The target was a 4'-phosphopantetheinyl transferase domain-containing protein from Acinetobacter, and the sequence used may be a single domain of it. The site lay along strands from both ends of that chain and took in neighboring helices and loops.

Target sequence: MKIFVHYLCLEKLLNTESSTNKKVLTKIEKKNIQNQRNFYLKEFLHTDKPINITEDRYGKPYAIDYPHLCFNQSHSQSFYALVYNKQNVHVGVDIEDFSRSIHMDALAKRYFHIEEVRKWEEMGKSKKIWLKIWTIKEAVLKAHGLGIRLSLKTLNTNIDDKTNMGIVRHEQLGRFRYQCFDMKSSMMTIAYQDLGMDAEIFFK

The binder was a 114-residue nanobody, numbered here sequentially along its chain.

Starting sequence: QVQLQESGGGLVQAGGSLRLSCAASGSSISNAAAGWYRQAPGKQREFVAISSTGFTGYAGSVKGRFTISRDNAKNTVYLQMNSLEPEDTAVYYCNVMLGDEPYWGQGTQVTVSA

Predicted complex (target, then binder):
Amino acid sequence: MKIFVHYLCLEKLLNTESSTNKKVLTKIEKKNIQNQRNFYLKEFLHTDKPINITEDRYGKPYAIDYPHLCFNQSHSQSFYALVYNKQNVHVGVDIEDFSRSIHMDALAKRYFHIEEVRKWEEMGKSKKIWLKIWTIKEAVLKAHGLGIRLSLKTLNTNIDDKTNMGIVRHEQLGRFRYQCFDMKSSMMTIAYQDLGMDAEIFFK
Amino acid sequence: QVQLQESGGGLVQAGGSLRLSCAASGSSISNAAAGWYRQAPGKQREFVAISSTGFTGYAGSVKGRFTISRDNAKNTVYLQMNSLEPEDTAVYYCNVMLGDEPYWGQGTQVTVSA
């Protein structure tokens, strides 16, 4: 089972002057991202026809005419990631810059499982560990994508500082596999539905 | 079609270094994503490092110890492995992506003794 990844500098993708507010994309910048996403997906599908992409009732994009195409995207202040497959494997991606200013204690208190907080504190409140936990949770929720509203506190990632792969199990979500990628300036996590095997992940 | 030949594996003591090479023939890889994966016995093949246009990336377990590089004139990608640990013991595979088609080398064994 193959999952493909594009990872790009966001500034190159936007093809515009730098935004003074990297938290908010302009309408033009959002359109540029959508156009580039569709270009990659059209190449993957070997089609010159427009891809009819819409959103489900939860805002997750999907391709109406290609039911086996699963994809997801994420951006940070500096980077963009797109993941996809045509094997009907639900997939999610989350990416965060290491340079991002984060209220780690407040967000961990609000969103982390008690065991994750304990593990994070044992690791000296490492920002790297914090970002692994955060991006796994976000990627899993995006891979699930089917409208389950869930307290993130009930989702235990069971991470440690030496592994970048694992399985997340939750009574309401089911089972997901994940892989974390420590990219030069960002943490990127890909999560996908556990179908009994690990996916091979290929950067393009 | 591209053919990939890895070299540079072997037996090394913990804390040692190795440099892996992946020479490509049959097609240029200068514009292709090229990387390294590894497989330990009884485990799935896992990502180690990637070199693509505009970026490099590493698995967290090897960051700071491993460095991927390219020599486009030799159509070759390298993996410099420093501060090796027994957990790095695996068969290391070169991968090149042409379109959505993955090409693999035969693999080279790296064994790190305690």

Every structure and outcome below came from computation, and none was checked by experiment. Each variant was built on the best design so far, called the reference, and compared with it. The first reference was the starting design, whose placement on the target was uncertain.

Here Y58L+D100L lowered predicted binding. The swaps put leucine in place of a tyrosine in the binder's CDR2 and an aspartate in its CDR3, removing a hydroxyl-bearing ring and a negative charge together. Neither design had a dependable pose, so the loss could not be traced to a contact or to either swap.

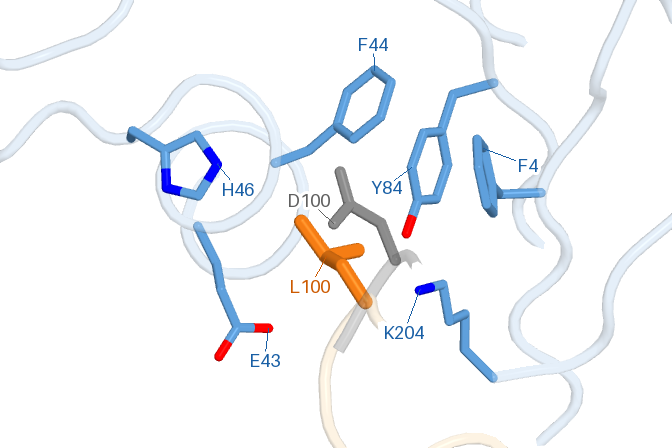
D100L is shown with target F4, E43, F44, H46, Y84 and K204, with the old side chain gray, the new one orange and the target's residues blue. In every panel, a dashed line is a polar contact in that particular model; only those that persist from model to model count as bonds in the text.

For I50V+N95D, the prediction was weaker binding than the reference. The first swap shortened a hydrophobic CDR2 side chain by one carbon, and the second turned a neutral amide at the base of CDR3 into an acid. The pose remained unresolved, leaving the cause open.

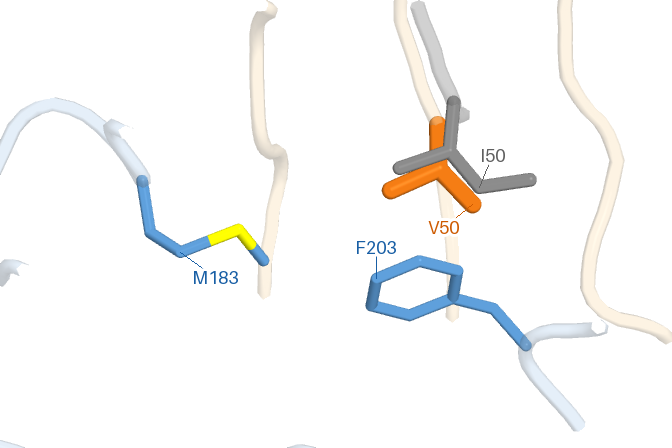
I50V is shown with target M183 and F203.

In the G99S variant, predicted recognition of the target was poorer than in the reference. Serine added a small polar side chain to CDR3. Glycine allows backbone angles that other residues resist, so the loop may have needed that freedom, but there were no reliable contacts to test the idea.

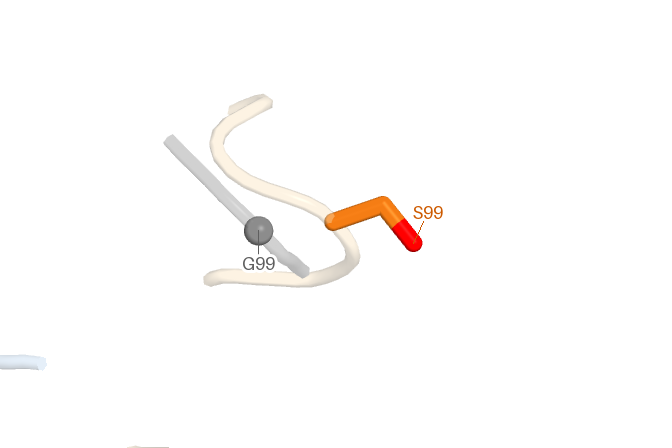
G99S is shown with no target residue close enough to draw.

The F55Y variant kept about the same predicted affinity. It retained the aromatic ring in CDR2 and added only a hydroxyl. The nanobody still had no settled position, and the starting design remained the reference.

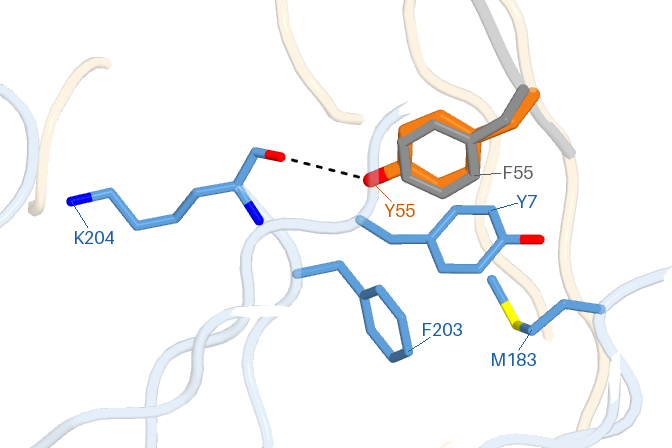
F55Y is shown with target Y7, M183, F203 and K204.

Here F55R lowered the expected binding. A long, flexible, positively charged side chain replaced the same CDR2 ring. With both poses in doubt, no specific clash or repulsion could be blamed.

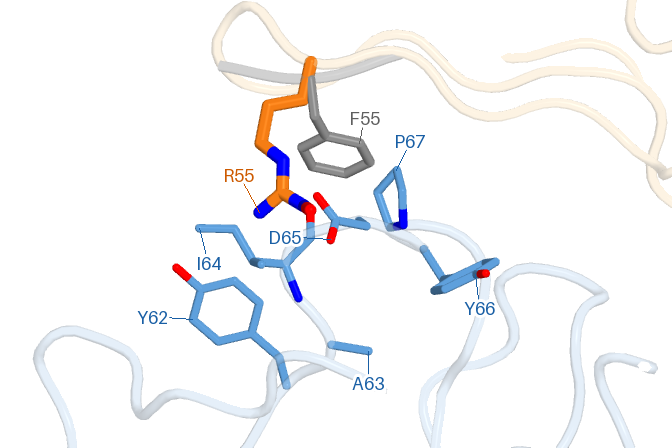
F55R is shown with target Y62, A63, I64, D65, Y66 and P67, with the old binder laid onto the new pose.

For P102K, the computed call was weakened binding. The swap removed proline's backbone restraint late in CDR3 and added a positive charge. Either change could have mattered, and the uncertain placement did not distinguish them.

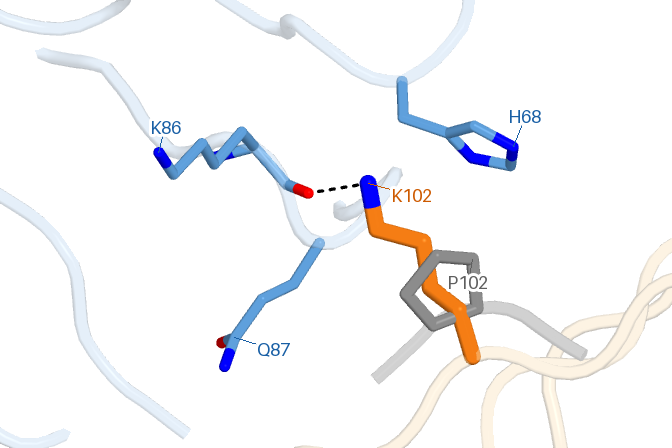
P102K is shown with target H68, K86 and Q87, with the old binder laid onto the new pose.

In the G99D variant, modelled recognition fell below that of the reference. Aspartate put another acid beside the binder's D100 and E101, again without a trustworthy pose. Since neutral serine had also lost ground here, giving up glycine seemed a simpler explanation than charge alone.

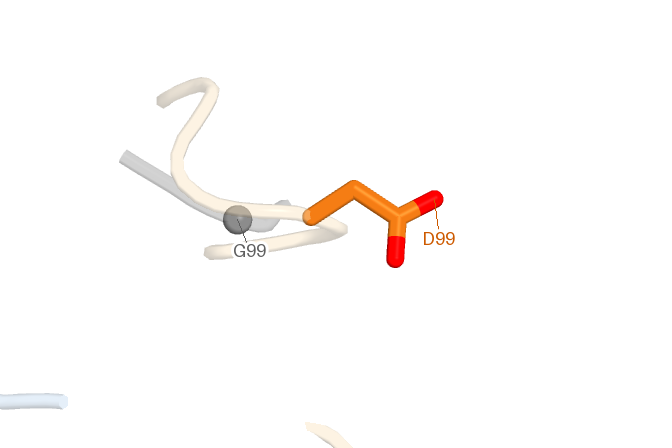
G99D is shown with no target residue close enough to draw.

The F55G variant gained a great deal of predicted affinity. The binder now had a pose reliable enough to interpret, although G55 itself made no consistent contact with the target. Because tyrosine had changed little and arginine had done worse, the likely benefit was room left by the missing side chain, or a CDR2 turn that glycine could adopt more easily. F55G was carried forward in the new reference.

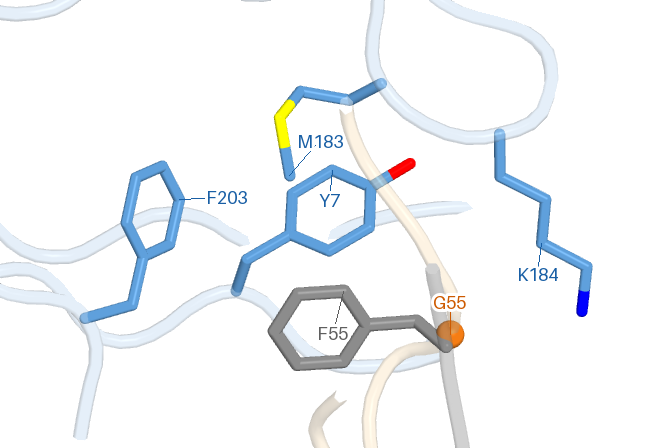
F55G is shown with target Y7, M183, K184 and F203.

Here A33L lowered predicted binding sharply. In the reference, this CDR1 alanine rested against target K204, and with leucine the pose became uncertain again. The position probably had room for a methyl group but not for a larger, branched side chain.

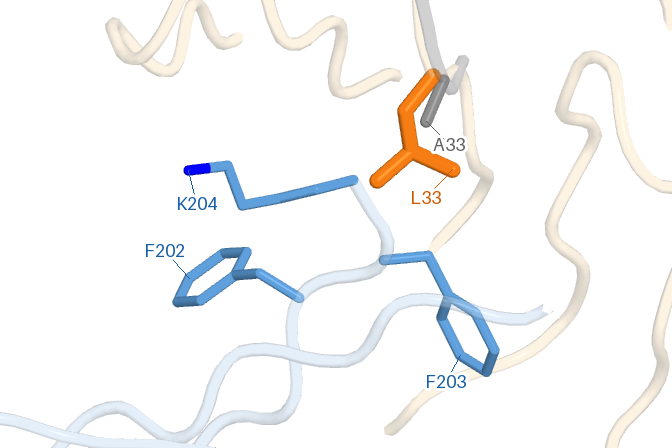
A33L is shown with target F202, F203 and K204, with the variant laid onto the earlier design's pose.

For G99Y+D100E, binding was predicted to weaken. The binder's G99 had only grazed target K204, and tyrosine found no lasting partner. Binder D100 had lain against target F44, hydrogen-bonded to H46 and formed a salt bridge with K204. Glutamate kept the salt bridge but lost the other contacts and brought its charge near target E43. That repulsion and the loss of glycine were both plausible costs, which this variant could not separate.

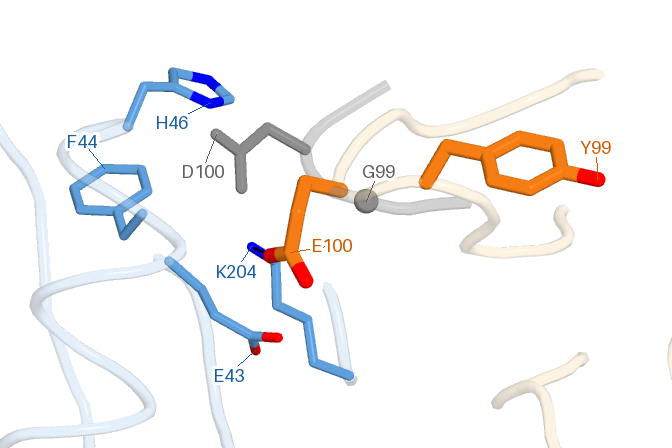
G99Y+D100E is shown with target E43, F44, H46 and K204.

In the G55Q variant, predicted recognition was far poorer than in the reference. Glutamine restored a side chain to this CDR2 position and achieved only a glancing contact with target L8. Aromatic, charged and neutral polar residues had now all fared worse than glycine, supporting the inference that the loop needed space or backbone freedom here.

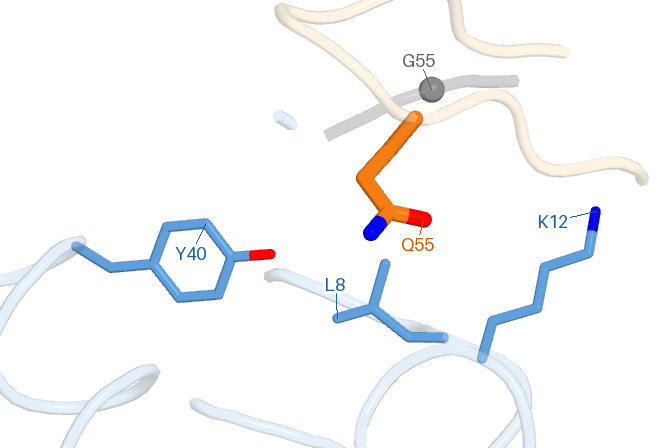
G55Q is shown with target L8, K12 and Y40, with the old binder laid onto the new pose.

The S52F variant gained predicted affinity. The CDR2 serine had just brushed target Y7 and K204, whereas phenylalanine nestled against target Y7, M183 and F203. The binder's framework Y37 also came to lie against target F202. A large nonpolar ring suited these aromatic and methionine neighbors, and probably covered surface that serine could not reach. S52F joined F55G in the reference.

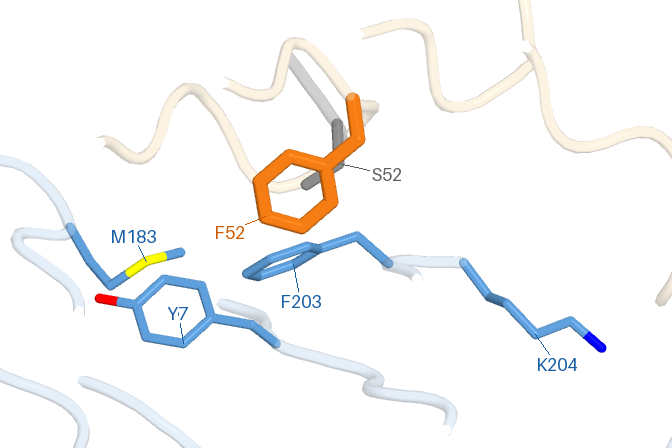
S52F is shown with target Y7, M183, F203 and K204.

Here A33S+M97F lowered the computed binding. In CDR1, the binder's A33 had by then been resting on target F203, and serine traded that for a hydrogen bond to the backbone of target K204. In CDR3, M97 had fitted against target F4 and F202, while phenylalanine met K204 instead.

The framework contacts shifted too. Binder Y37 moved its hydrogen bond from the backbone of target I201 to that of F203, and binder Q44 lost both its packing and its hydrogen bond with target D198. Binder D100 gained contact with target E43. The lost hydrophobic packing may have outweighed the new polar contact, but neither swap was tried alone.

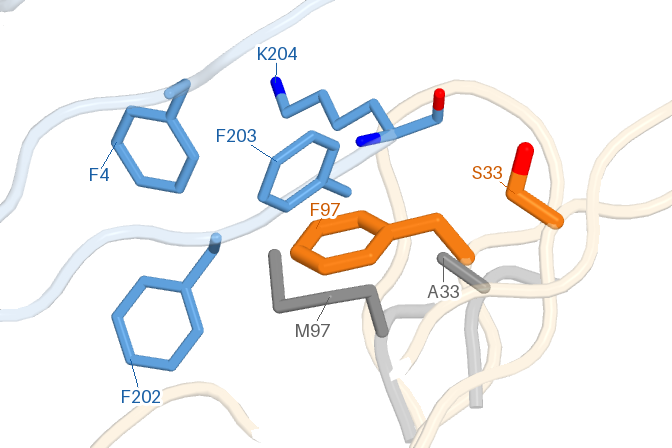
A33S+M97F is shown with target F4, F202, F203 and K204.

For D100E alone, the prediction was again weaker binding. The longer CDR3 side chain kept the hydrogen bond to target H46 and lay against that residue, but gave up aspartate's contact with target F44 and its salt bridge to K204. The charge was unchanged, so reach appeared to matter. Both variants carrying this glutamate had lost the F44 contact.

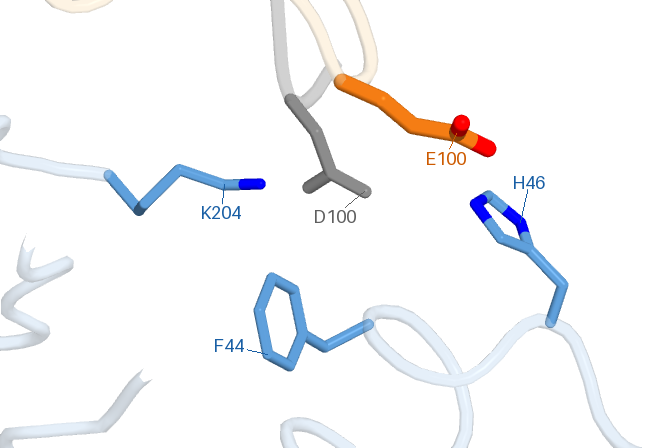
D100E is shown with target F44, H46 and K204.

In the A32E+M97F variant, predicted recognition improved over the reference. Position 32 in CDR1 made no persistent target contact as either alanine or glutamate. This time, with A33 retained, the binder's F97 preserved methionine's contacts with target F4 and F202 and also reached K204.

In CDR2, T53 gained contact with target K12 and the G54 backbone hydrogen-bonded to target K184, while F52 left target F203. Binder Y37 again moved its hydrogen bond from target I201 to F203, and binder Q44 lost its packing against target D198 but kept the hydrogen bond. The broader fit of F97 was a plausible contributor, yet M97F had also appeared in a losing pair, so the gain could be assigned only to the two swaps together. Both were kept.

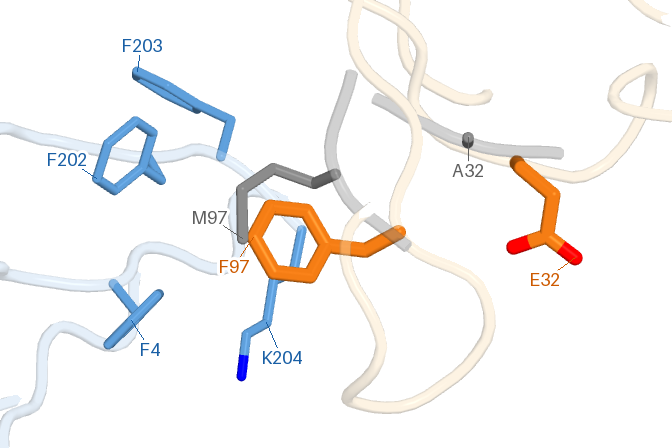
A32E+M97F is shown with target F4, F202, F203 and K204.

The best design overall was A32E+S52F+F55G+M97F. It had a confidently modelled interface and far better predicted binding than the start.

Final sequence: QVQLQESGGGLVQAGGSLRLSCAASGSSISNEAAGWYRQAPGKQREFVAISFTGGTGYAGSVKGRFTISRDNAKNTVYLQMNSLEPEDTAVYYCNVFLGDEPYWGQGTQVTVSA

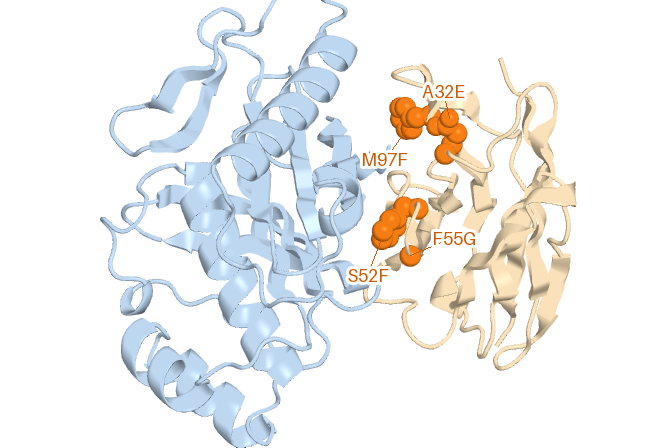
The whole final complex is shown with the target pale blue, the binder pale orange and the side chains that differ from the start as orange spheres.

The predictions favored a binder that covered the target's hydrophobic strand residues with aromatic and other nonpolar side chains. Binder F52 met target Y7 and M183, and F97 spanned target F4, F202 and K204. Binder Y37 and W104 also lay against target F202, while F47 and I50 covered F203, with F47 reaching F181 as well. Much of this was framework surface that no swap tested.

Polar contacts completed the modelled interface. Backbone groups of binder G54, T56 and Y58 hydrogen-bonded to target K184 and D182, and binder Y37 and Q44 bonded to the backbone of target F203 and D198. Binder T53, K63 and Q44 rested against target K12, D182 and E200, respectively. At binder position 100, the preference was for a short acid that could engage target F44, H46 and K204 together. K204 ended the sequence used, so its surroundings could differ in a longer protein.

The predictions also favored keeping certain binder positions small, with glycine at 55 most clearly, glycine at 99 and alanine at 33. They argued against restoring a side chain at 55, adding bulk at 33, lengthening the acid at 100 or replacing P102 with lysine. Phenylalanine at 97 was supported only in combination with glutamate at 32 and alanine at 33.